The target is argininosuccinate lyase from Bacillota.

Target sequence, possibly a single domain: MDIEFYNKLNQTLHGDAGKIDRVMRFRYLNEFVKPGQILFAGSSLMEQFPIQEFVADFDLPLTIYNRGVGGFTTSEMLACMQDCVYALRPAYIFINIGTNDLNDPACTPDVLHNRYRTILSGIREHLPQAKLFLLAYYPVNPDVADAGMKEVLKVRSNDCICRANEMVKELAAEVGAAYIDANDDIKDEKGQLKAEYTVEGMHMYANGYKAVLDRLLPHLLTLK

Starting minibinder sequence: SHEEYAALMQRLVRRGRLDDKFLRAILLAAYAGDEDPEEYRYFIDLLDRGVSVEEVVRRFAEA

Computed backbone of the complex, before any changes:
Amino acid sequence: MDIEFYNKLNQTLHGDAGKIDRVMRFRYLNEFVKPGQILFAGSSLMEQFPIQEFVADFDLPLTIYNRGVGGFTTSEMLACMQDCVYALRPAYIFINIGTNDLNDPACTPDVLHNRYRTILSGIREHLPQAKLFLLAYYPVNPDVADAGMKEVLKVRSNDCICRANEMVKELAAEVGAAYIDANDDIKDEKGQLKAEYTVEGMHMYANGYKAVLDRLLPHLLTLK
Amino acid sequence: SHEEYAALMQRLVRRGRLDDKFLRAILLAAYAGDEDPEEYRYFIDLLDRGVSVEEVVRRFAEA
């Protein structure tokens, strides 16, 4: 273990053992990656996307790396960009980051916009040839959530998510990135995350991620 | 190539891993994400009419 790097991460991530452990593992995984491939980056909704299993299970002719970190905010991702993004030298980057920022009621769409733009500016500086794909945030379902999660979802609500998605779409246009909303098949009739796909009203099981993949696949297969 | 997409579809059919939605996604990719080509529309129309995934793949592989 690189103790100096560990100590830096521990300070940066405020002793969050799960986040530190995951980024430490990325440092070593990155020694083996092929440059010029596809990267999934962001928070838990990217980390938990079982894309490598889907590639194997569906015999997809794609190489996709996942560097999502559960619980990451935009500030935490920005502080870890070397190991989560730059070291892989990807040609194509699919990003889903900022939903954890929405847990803070002071994080308006404008605040999030500025934080997200800073990440994208960093990518443009370090990887000017990379193609960027900004993913719409997933909806939530407060109706199936327990009392604690219901309180979380009052702040990180579907209305808040919809406004933030409009911001992400505008940001994509601003920086020359594509905006992808792959969420049509994970929404119920009320526009909430389908009850059968969700763990607790926010996170998804693999059936939910497969429904996202159905919509995302044309964007992936055309990158060859 | 058309042949690579056909081979992928055929493997997925043999493994029982290809449903209507996934086939539609692969078809769109086979036409470079473009919905305008008449050939793409032909295959989508077959699916909209309820033609089986297996039969649509067979016709795609023969085209």

All structures and binding effects described here are inferred by computation, and none has been observed in an experiment.

Q: What does F22M do in the binder's second helix?

A: The design ranks higher. F22 lies against target F58, L60, K210, L213 and L217, whereas M22 touches only F58 and L217. Binder D19 also gains a salt bridge to target K210. Flexible methionine may keep the useful hydrophobic contacts while leaving K210 room to pair. This becomes the working design.

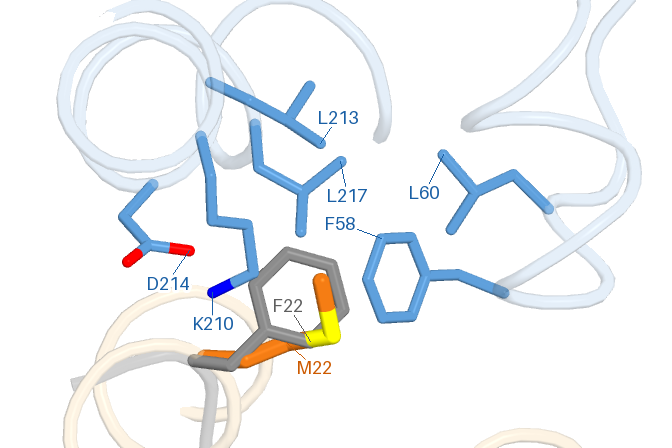
F22M near target F58, K210 and L217, with the old side chain gray, the new one orange and target residues blue. Throughout, dashed lines are the polar contacts of just the one model drawn; only those that persist from model to model count as bonds in the text.

Q: How does G33F, in the loop after helix 2, compare?

A: The ranking is essentially unchanged. G33 has no lasting contact with the target, and the new ring only grazes target T222, probably burying too little surface to matter. The working design keeps glycine.

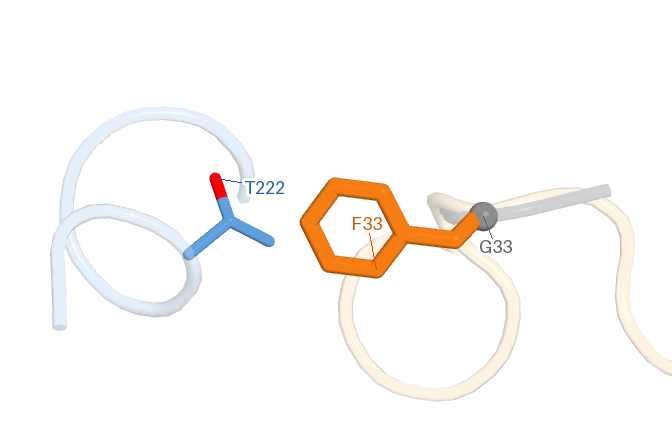
G33F beside target T222.

Q: What about R15K+K21H+A29V, across helices 1 and 2?

A: This design is far less likely to bind, by the model. In the working design, R15 hydrogen-bonds to the backbone of target D57 and pairs with target D59, K21 pairs with target D185, and A29 rests on target L221. The variant cannot be placed reliably, so its contacts are unknown. Weaker charge pairing or crowding by valine could be responsible, and the replacements are dropped.

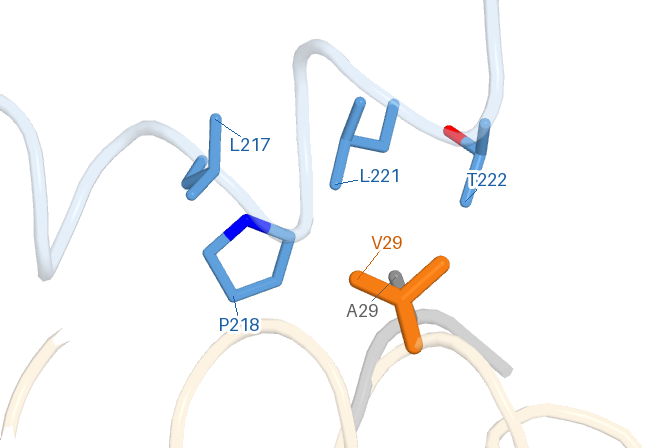
A29V with target L217, P218, L221 and T222.

Q: How does the binder fare with L8I+R11Q in helix 1, plus M22I?

A: It ranks much lower, with no dependable binding position. Beforehand, L8 brushes target F58, D59 and P61, R11 hydrogen-bonds to the backbone of D59, and M22 sits on target F58 and L217. Glutamine may fall short of that backbone, and isoleucine, branched near its base, may fit less easily than methionine. None of the replacements is kept.

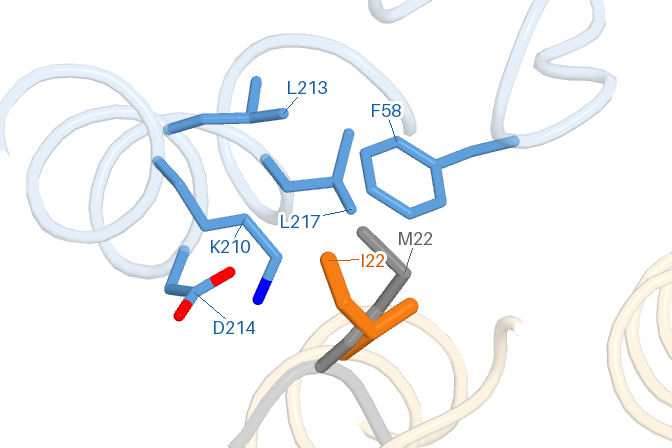
M22I among target F58, L213 and L217.

Q: What follows from L8N+R17N+K21R, where position 17 lies in the loop between helices 1 and 2?

A: The modelled interaction gets weaker. N8 replaces leucine's light touch with hydrogen bonds to the backbone of target F58 and D59, and N17 leans on F58 as arginine does. The salt bridge from position 21 moves from target D185 to D214, with the arginine close to the like charge of target K210. Binder Y5 loses its contact with target L221. The new hydrogen bonds apparently do not cover the costs, so the working design stands.

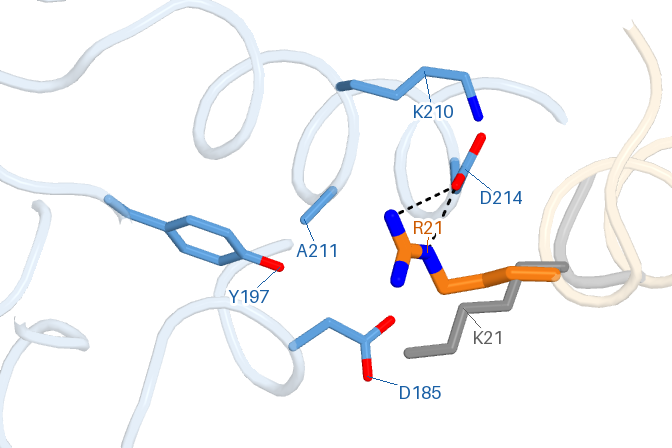
K21R with target D185, K210 and D214.

Q: What happens with L8Y+R11K+L12Y, all in helix 1?

A: Affinity is expected to fall sharply, and no reliable complex emerges. L8 and L12 normally meet the target around F58, while R11 reaches the backbone of target D59. The tyrosines may be too bulky here, or lysine may be a poor substitute for arginine's hydrogen-bonding group. The set is discarded.

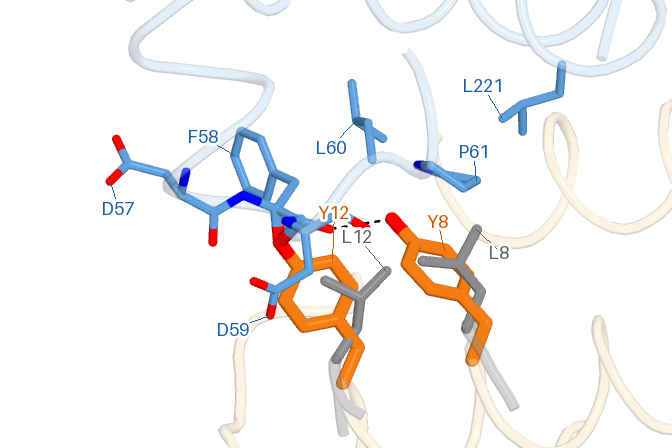
L8Y and L12Y near target F58, D59 and P61.

Q: Where does L8F+R17E+L28F leave the design?

A: It ranks far lower, and its placement is too uncertain to read new contacts. Larger rings replace L8, near target P61, and helix 2's L28, on target P218. R17, which lies against target F58, reverses its charge near the acidic target residues D57 and D59. Crowding and repulsion are both plausible, and the working design stays.

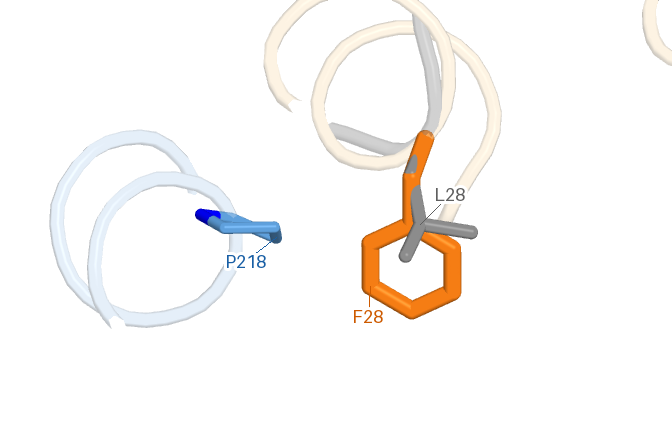
L28F by target P218, with the variant superimposed on the earlier design's pose.

Q: What does K21R do by itself?

A: The modelled interaction is about as strong as before. K21 pairs with target D185 and touches D214. R21 pairs with D214 and lies along target D185 and A211, while binder A25 also meets D214. Trading salt bridges seems an even exchange, which points to L8N or R17N as the trouble in the earlier L8N+R17N+K21R design. Lysine stays in the working design.

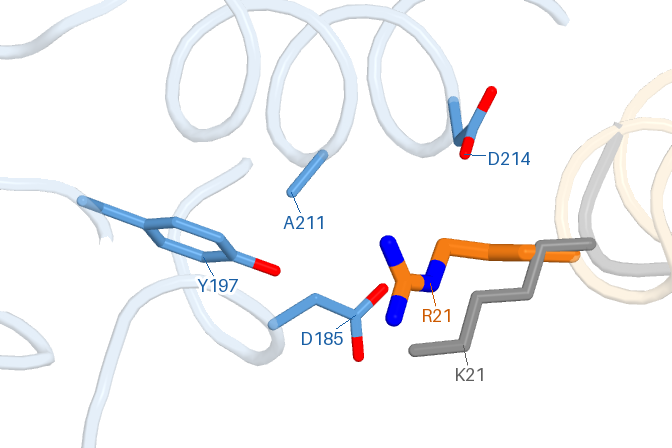
K21R with target D185, Y197, A211 and D214.

Q: And L12Q alone, in helix 1?

A: This replacement is expected to reduce affinity. Like leucine, Q12 sits against target F58, and it adds a hydrogen bond to that residue's backbone. Binder K21 also packs more against target D185. A polar amide must shed water to settle beside an aromatic ring, and the hydrogen bond probably does not repay that cost. Leucine is retained.

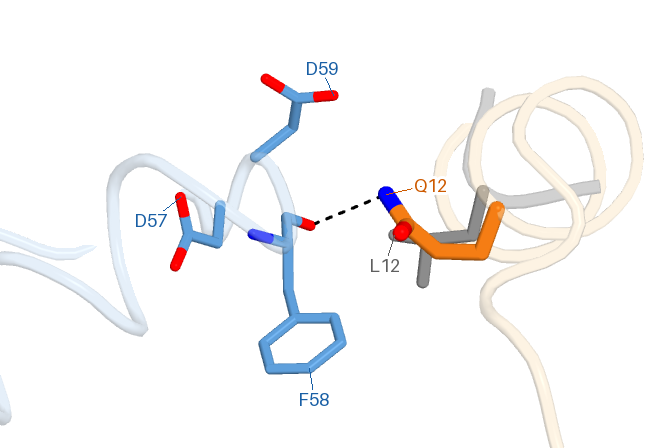
L12Q with target D57, F58 and D59.

Q: How does R15V+K21E+L28F turn out?

A: The model finds binding much less likely and settles on no trustworthy arrangement. Valine cannot reproduce R15's polar contacts with target D57 and D59. Glutamate brings negative charge to where K21 meets target D185 and D214, and phenylalanine enlarges the side chain on target P218. Any of these could hurt, and none is carried forward.

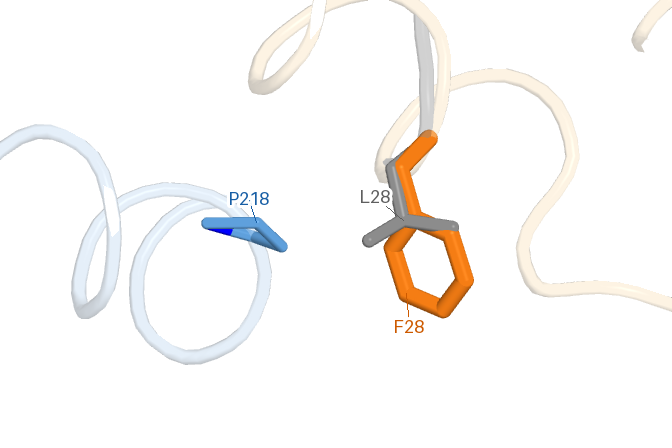
L28F and target P218, with the variant overlaid on the earlier design's pose.

Q: What comes of K21R+G33F+I44V, which extends to helix 3?

A: The modelled interaction gets stronger. R21 again moves the salt bridge from target D185 to D214. Where glycine offers no contact, F33 now settles on target P218, H219 and T222, and binder L8 reaches target L221. Position 44 has no steady target contact as either residue.

K21R and G33F each make little difference alone, so they may cooperate, or V44 may subtly alter the binder's own packing. All three enter the working design.

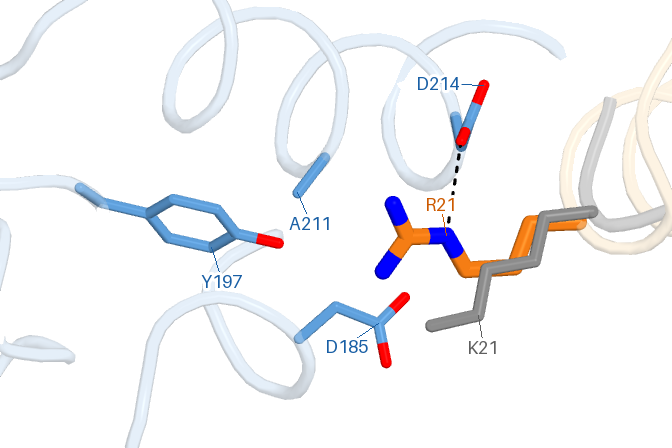
K21R beside target D185, A211 and D214.

Q: What is the effect of R11N+R15M+R21K?

A: The design ranks much lower and has no convincing docked position. In the working design, R11 skims target D59, R15 hydrogen-bonds to the backbone of target D57, and R21 pairs with target D214. Lysine serves well at 21 in earlier designs, so losing the helix 1 arginines beside an acidic patch is the likelier cause. The arginines stay.

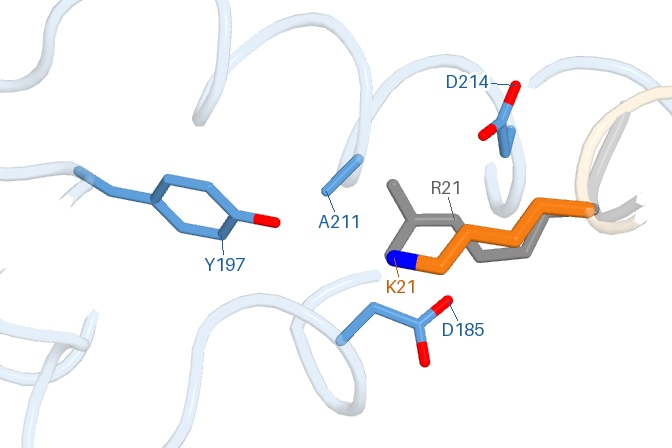
R21K near target D185 and D214, with the variant placed on the earlier design's pose.

Q: What about L12K+R15N, together with D19E in the loop before helix 2?

A: A large drop in affinity is predicted, with no reliable picture of the new contacts. L12K puts a charge where leucine covers target F58, and R15N shortens the side chain that reaches target D57. D19E lengthens an acid that pairs with target K210 but also lies near the negative D214. Their effects cannot be separated, and all are set aside.

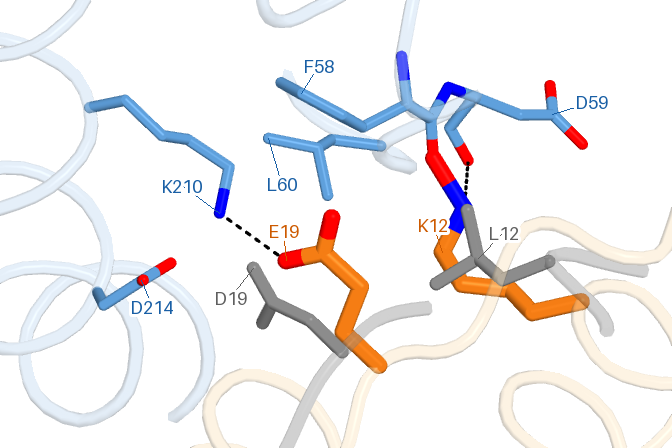
D19E and L12K with target F58, K210 and D214.

Q: How does R17E+R21S+F33N compare?

A: The modelled interaction becomes much weaker. The binder shifts on the target, although E17 still touches target F58. S21 makes a hydrogen bond to target D214 in place of arginine's salt bridge, and N33 loses the ring's hold on target P218, H219 and T222. Binder L8 leaves target L221, and binder A29 leaves P218. Loosening both ends of helix 2 may explain the shift. The working design is unchanged.

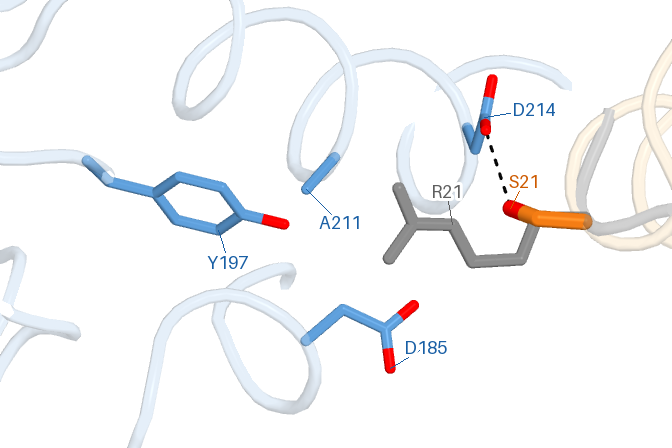
R21S with target D185, A211 and D214.

Q: What does F33H do on its own?

A: It ranks lower. H33 keeps none of phenylalanine's steady contacts with target P218, H219 and T222. Binder A32 picks up T222, but binder L8 loses target L221. In this working design, the patch seems to prefer a nonpolar ring to a smaller, polar one, so F33 remains.

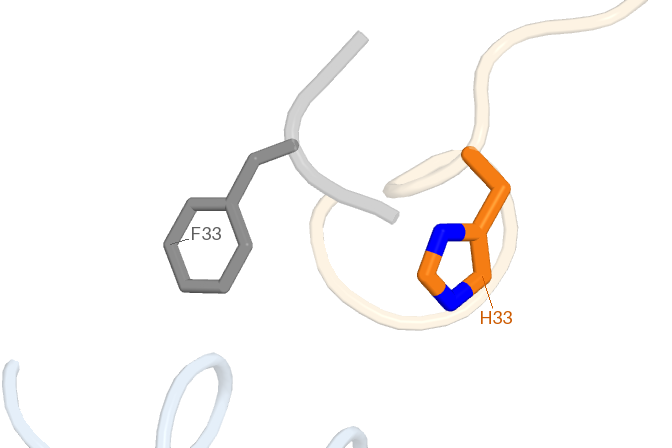
F33H, with the old binder overlaid on the new pose and no target residue near enough to draw.

Q: What happens with A32Q+P37A, both in the loop after helix 2, plus E54R in helix 4?

A: The design is more likely to bind, by the model. None of the original residues has a steady target contact, and of the new ones only Q32 makes even a glancing one, with target T222. Binder R11 regains its hydrogen bond to the backbone of target D59. These small changes do not clearly explain the gain, which could involve loop shape or overall charge. All three replacements are kept.

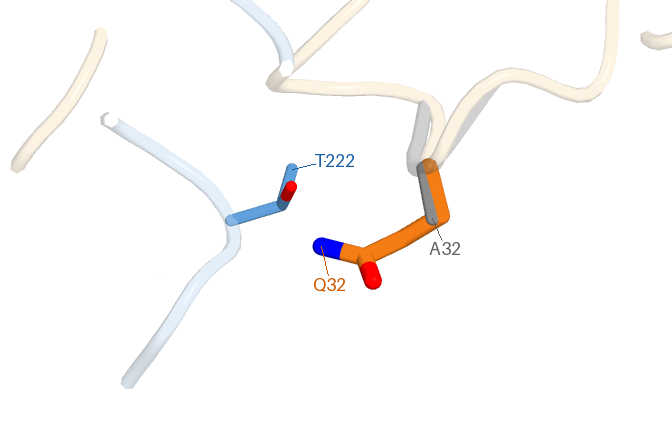
A32Q next to target T222.

The best design overall is therefore K21R+F22M+A32Q+G33F+P37A+I44V+E54R. It ranks far higher than the starting design, and its interface is predicted with confidence.

Final sequence: SHEEYAALMQRLVRRGRLDDRMLRAILLAAYQFDEDAEEYRYFVDLLDRGVSVREVVRRFAEA

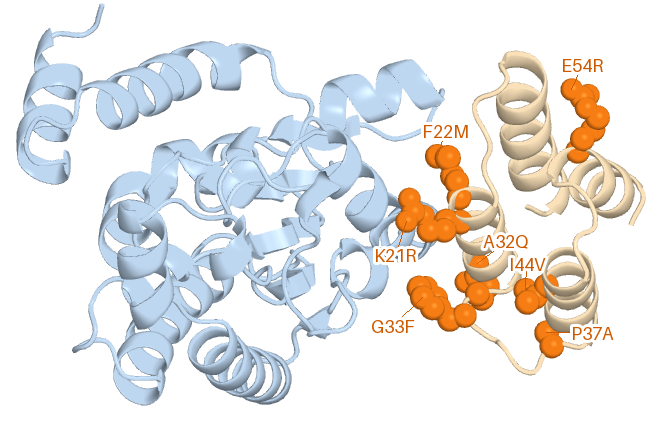
The whole final complex, with the target pale blue, the binder pale orange and side chains that differ from the start as orange spheres.

For this target, the predictions favor hydrophobic contact along F58, L217, P218 and L221. On the binder, that means leucine at 12 and flexible methionine at 22, supported by Y5, A25, L28 and A29. Phenylalanine at 33 extends the contact to target H219 and T222, though its predicted benefit appears only alongside other replacements.

Around this surface, the predictions favor complementary charge: binder R11 and R15 toward target D59, arginine or lysine at binder 21 toward target D214 or D185, and binder D19 toward target K210. They disfavor glutamine at binder 12 and histidine in place of F33, each tested alone. Evidence from combined replacements also argues, less firmly, against replacing binder R11, R15 or R17, removing the positive charge at 21, or putting aromatic rings at 8 and 28.